The target was the Type II secretion system protein GspE N-terminal domain-containing protein from Bacteria division TA06.

Target sequence: MAIRRKLLGDILVSTGAVQVGDLTMALETQKAMRSQGVEMRIGAILLEAGHIKRHQLDEALRLQGTVA

Starting minibinder sequence: PRELMKSIKGLLRDLAVEYGLTDEEVRELESLARELIRKIRKGASKEEIEEVIEKLEKIVLKRAKSEREARKIRFMFKVIRYIVKIIIRQLS

Every structure and binding outcome here came from computation, and none was measured.

## Design 1: K9A

Making K9A in the binder left predicted binding about where it was. Neither lysine nor alanine at this helix 1 position kept steady contact with the target, so the starting sequence remained the working design.

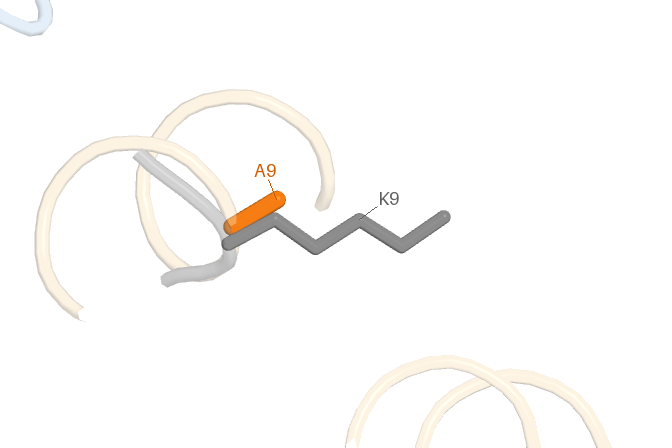
K9A, with the old side chain gray and the new one orange; target residues, blue in other close-ups, are too distant to appear. Throughout, dashed lines are the polar contacts of just the one model drawn; the description keeps to bonds found in a majority of the models.

## Design 2: Y82N

Y82N, in helix 4, was a predicted step back from the working design. The tyrosine had rested against target M40 and E48, and with asparagine the binder could not be placed reliably. A short amide probably could not cover the surface that the ring had.

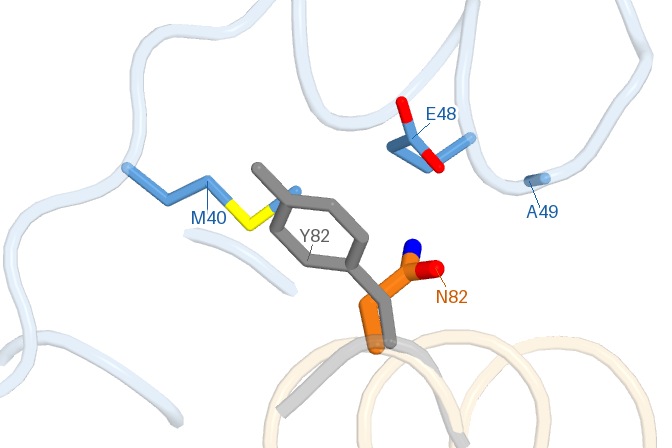
Y82N laid onto the earlier pose, with target M40, E48 and A49.

## Design 3: L11E

With L11E in helix 1, the binder was predicted to hold more loosely. Leucine had lain against target Q36, whereas the glutamate variant had no dependable binding mode. I suspect that partly burying a charge there was costly.

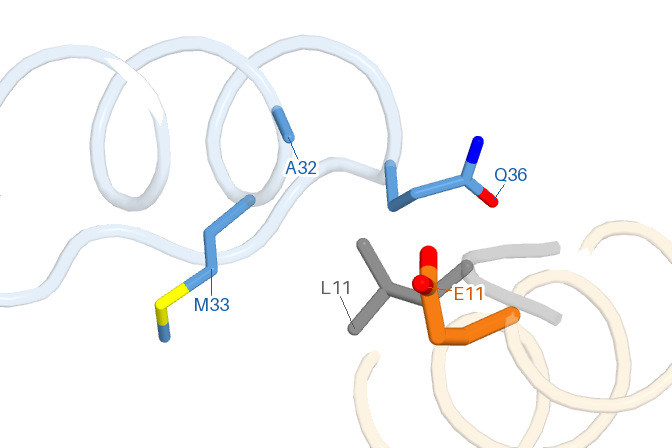
L11E beside target A32, M33 and Q36.

## Design 4: Y82K

When Y82K was introduced, the modelled complex was weaker. Lysine might seem a natural partner for target E48, but no convincing arrangement emerged. Together with Y82N, this suggested that the ring's broad contact with target M40 and E48 mattered more than polarity or complementary charge.

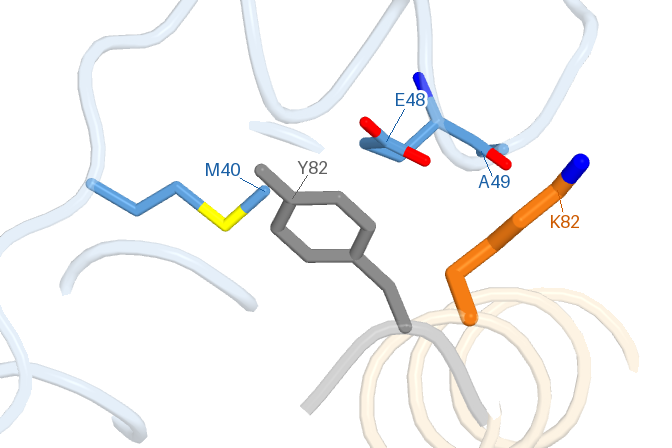
Y82K beside target M40, E48 and A49.

## Design 5: K72Y

K72Y, in helix 4, brought an increase in predicted binding. Lysine had touched target M25 and formed a salt bridge with target E28, while tyrosine simply lay against E28. The ring may have covered that surface better, and exposed salt bridges are often worth little, though the contacts alone did not explain the gain. This became the working design.

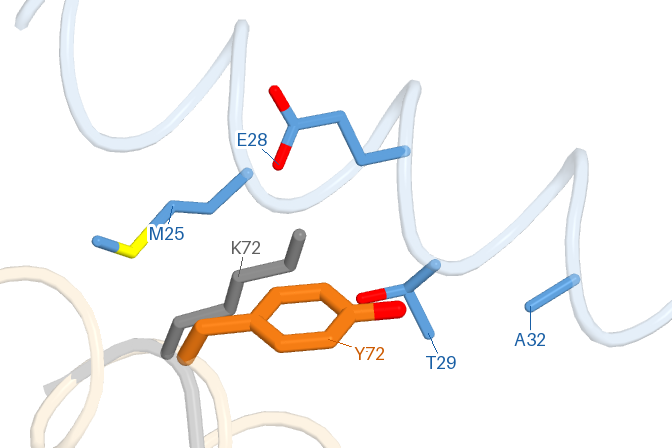
K72Y with target M25, E28, T29 and A32.

## Design 6: L11D

Putting L11D into this binder sent predicted binding sharply down. Leucine had by now been touching target A32 as well as Q36, and aspartate left the binder's placement uncertain. As with glutamate, a carboxylate seemed poorly suited to a position used for nonpolar packing.

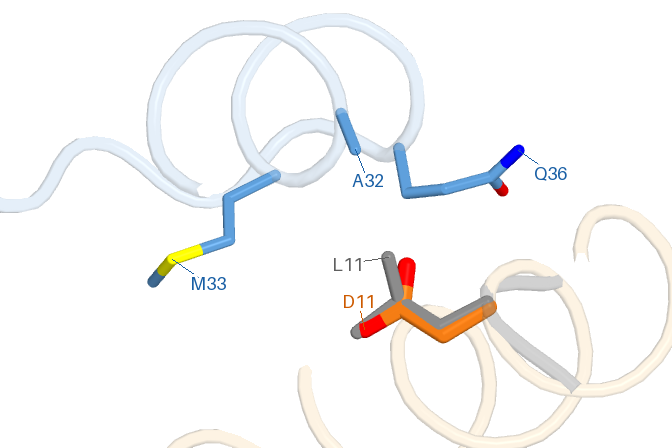
L11D laid onto the earlier pose, with target A32, M33 and Q36.

## Design 7: V79M

V79M, in helix 4, was a large predicted improvement on the working design. Valine had reached only target T29 and M33. Methionine kept both and extended to M40, I45, E48 and A49, so its long, flexible side chain apparently filled a largely hydrophobic hollow that valine had left open.

The surroundings adjusted too: binder L11 traded target A32 for M33, binder Y72 picked up target M25, and binder I83 met target V38. The replacement was carried forward alongside K72Y.

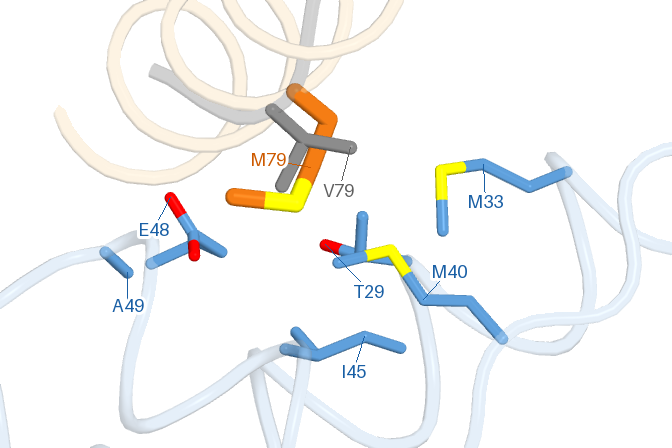
V79M among target T29, M33, M40, I45, E48 and A49.

## Design 8: Y72T

With Y72T, the binder was expected to be far looser than the working design. Tyrosine had spanned target M25 and E28, and the threonine variant found no trustworthy position. A short, branched side chain probably lacked the reach that both lysine and tyrosine offered.

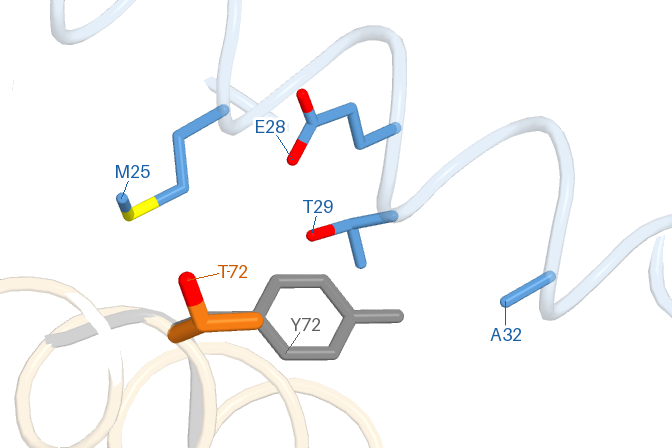
Y72T laid onto the earlier pose, with target M25, E28, T29 and A32.

## Design 9: R71F

When R71F went into helix 4, the computed complex weakened. Phenylalanine kept arginine's contact with target M25 and added target H51, so lost packing was no explanation. Charge may have mattered, since the arginine had paired with target D22 in the starting complex, although that bridge was absent from the working design.

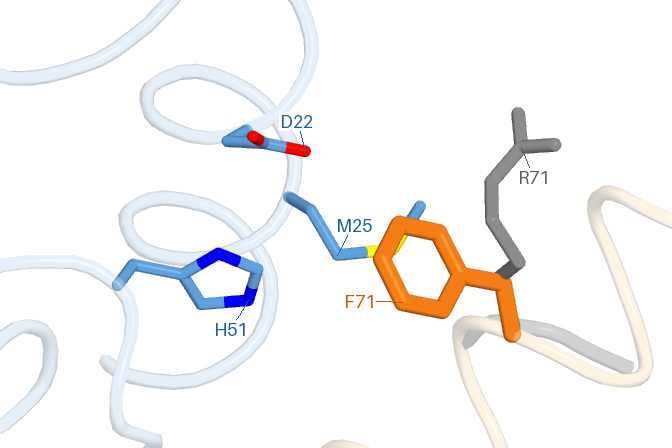
R71F near target D22, M25 and H51.

## Design 10: G10H

G10H, in helix 1, produced a large decrease in predicted binding. Glycine had only grazed target Q36, whereas histidine pressed against it and made a hydrogen bond. Those added contacts did not account for the loss; perhaps a side chain here disturbed how the helix sat.

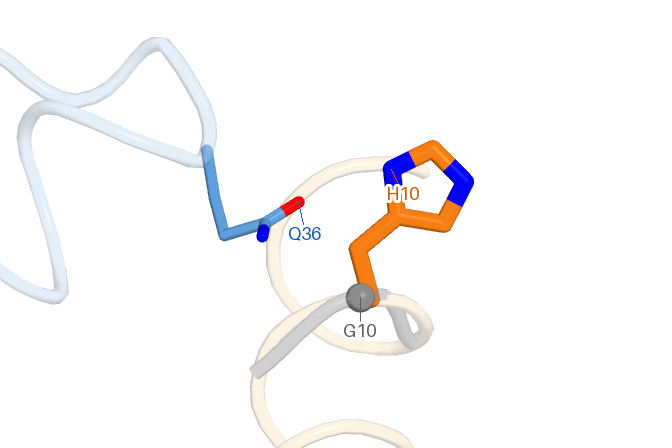
G10H beside target Q36.

## Design 11: R68L

Making R68L in helix 4 lowered predicted binding. Arginine had leaned on target M25 and formed a salt bridge with target E28, while leucine merely brushed M25. Both length and positive charge probably helped, though this replacement could not separate them.

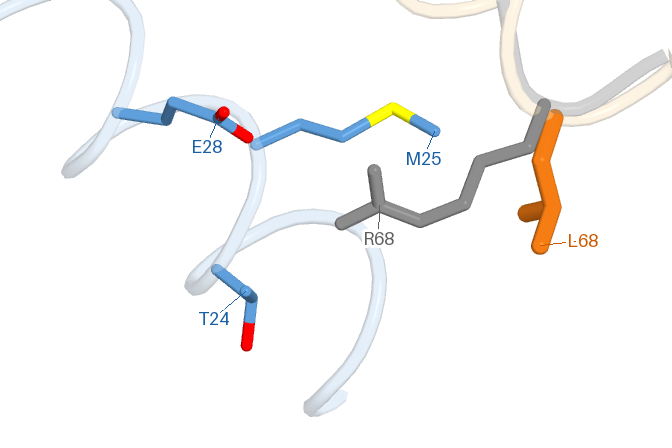
R68L with target T24, M25 and E28.

## Design 12: G10R

G10R was a major predicted regression from the working design. In place of glycine's glancing contact, arginine lay along target Q36 and hydrogen-bonded to its side chain and backbone. As with histidine, the new bonds apparently came at a cost that the contacts did not reveal.

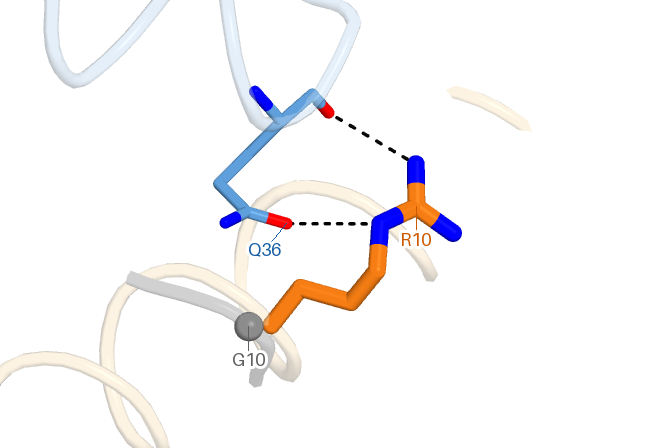
G10R beside target Q36.

## Design 13: I83Y

With I83Y in helix 4, the binder was predicted to be much looser. Isoleucine had sat against V38 in a target loop, and tyrosine left the complex without a well-defined arrangement. The longer, polar-tipped ring was probably too much for that small hydrophobic contact.

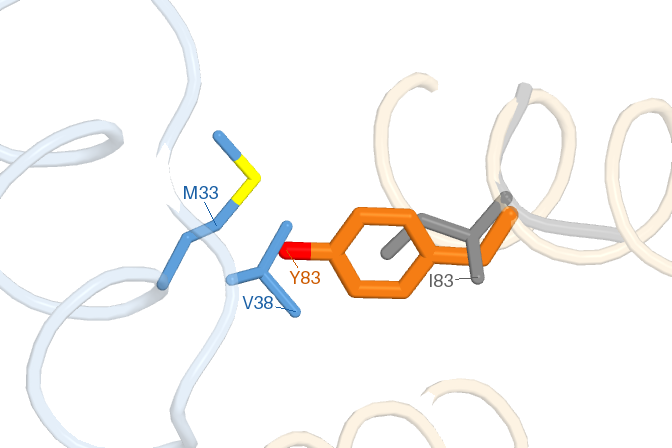
I83Y laid onto the earlier pose, with target M33 and V38.

## Design 14: L11W

When L11W was introduced, the modelled complex was far weaker. Leucine had fitted against target M33 and Q36, but the tryptophan variant could not be positioned with confidence. Taken with the acidic replacements, this suggested that the site needed moderate size as well as nonpolar character.

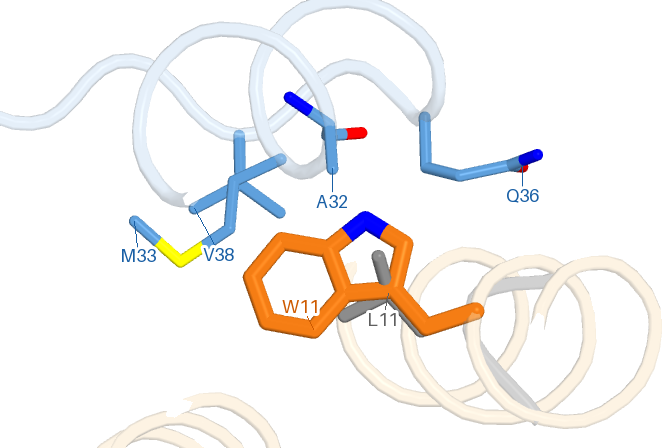
L11W laid onto the earlier pose, with target A32, M33, Q36 and V38.

## Design 15: F75M

F75M, in helix 4, gave an increase in computed binding. Phenylalanine had contacted target M25, A26, T29, I45, A49 and H51, and methionine kept all but I45 and H51. Meanwhile target T29 gained a contact with binder Y72 and lost one with binder M79. A flexible side chain may have let the helix settle more comfortably despite touching less. F75M joined the working design.

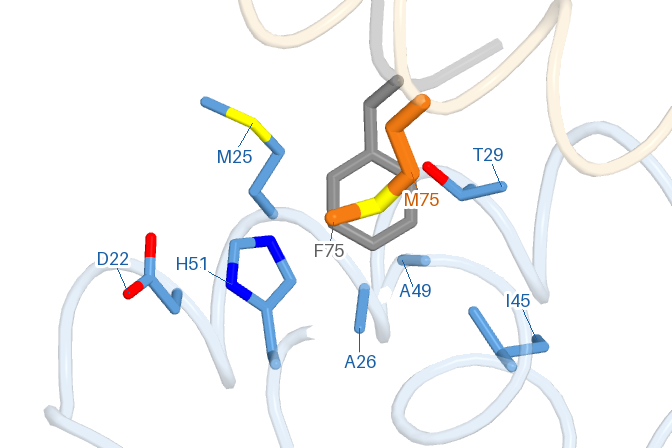
F75M among target D22, M25, A26, T29, I45, A49 and H51.

## Design 16: G10E

Putting G10E into the updated binder brought predicted binding down. Glutamate rested against target Q36, which glycine had scarcely reached. Histidine, arginine and glutamate had all fared worse, which pointed toward bulk rather than any particular charge as the difficulty.

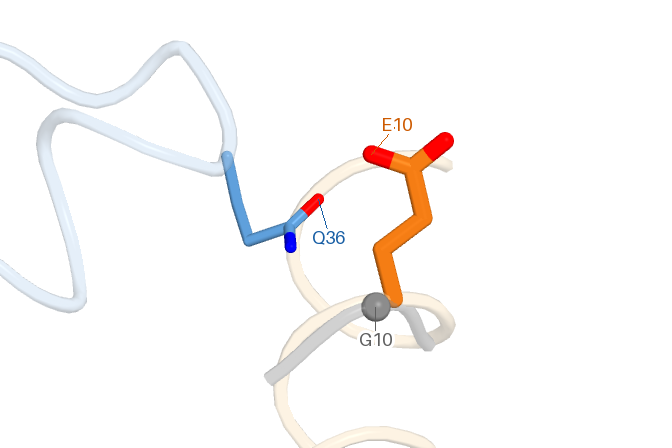
G10E beside target Q36.

## Design 17: S7A

S7A, in helix 1, made essentially no predicted difference. Serine had touched target Q36 and hydrogen-bonded to its backbone, while alanine only skimmed target Q36 and V38. That bond apparently contributed little, and the working design kept its serine.

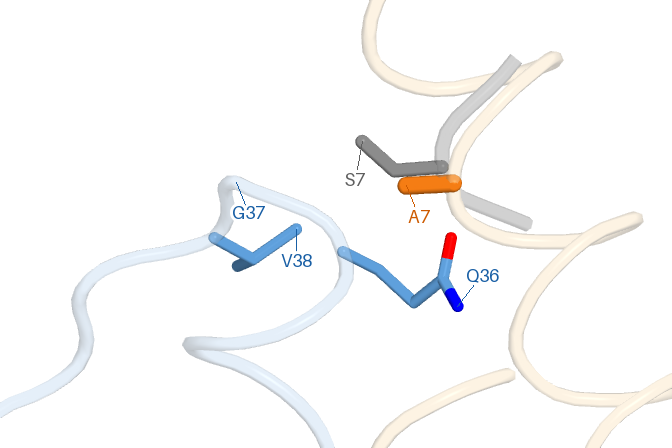
S7A near target Q36, G37 and V38.

## What the predictions favored

The best design combined K72Y, V79M and F75M. It had a confidently modelled interface and was predicted to bind far better than the starting binder.

Final sequence: PRELMKSIKGLLRDLAVEYGLTDEEVRELESLARELIRKIRKGASKEEIEEVIEKLEKIVLKRAKSEREARYIRMMFKMIRYIVKIIIRQLS

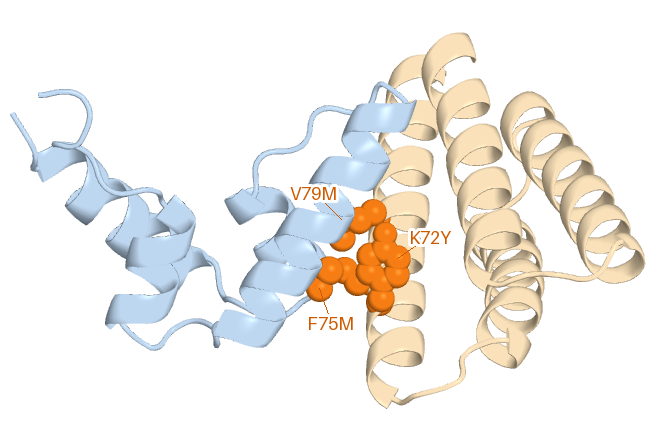
The final complex, with the target pale blue, the binder pale orange and the side chains changed by K72Y, F75M and V79M as orange spheres.

The predictions favored flexible hydrophobic side chains at the centre of binder helix 4. Methionine at 79 gave the largest gain, reaching target M33, M40, I45, E48 and A49, while methionine at 75 covered target M25, A26, T29 and A49. On either side, tyrosines did best at binder 72, over target M25 and E28, and at binder 82, over target M40 and E48. Arginines at binder 68 and 71 outperformed the hydrophobic replacements tried.

Near target M33, Q36 and V38, the preference was for medium aliphatic side chains, binder L11 and I83, with glycine at 10. Binder S7 appeared dispensable, and the contacts made by binder D14, M76 and K78 went untested.

On the binder, the predictions argued against acids at 11, large rings at 11 or 83, bulky side chains at 10, threonine at 72, and asparagine or lysine at 82. Extra contacts alone were a poor guide to predicted binding.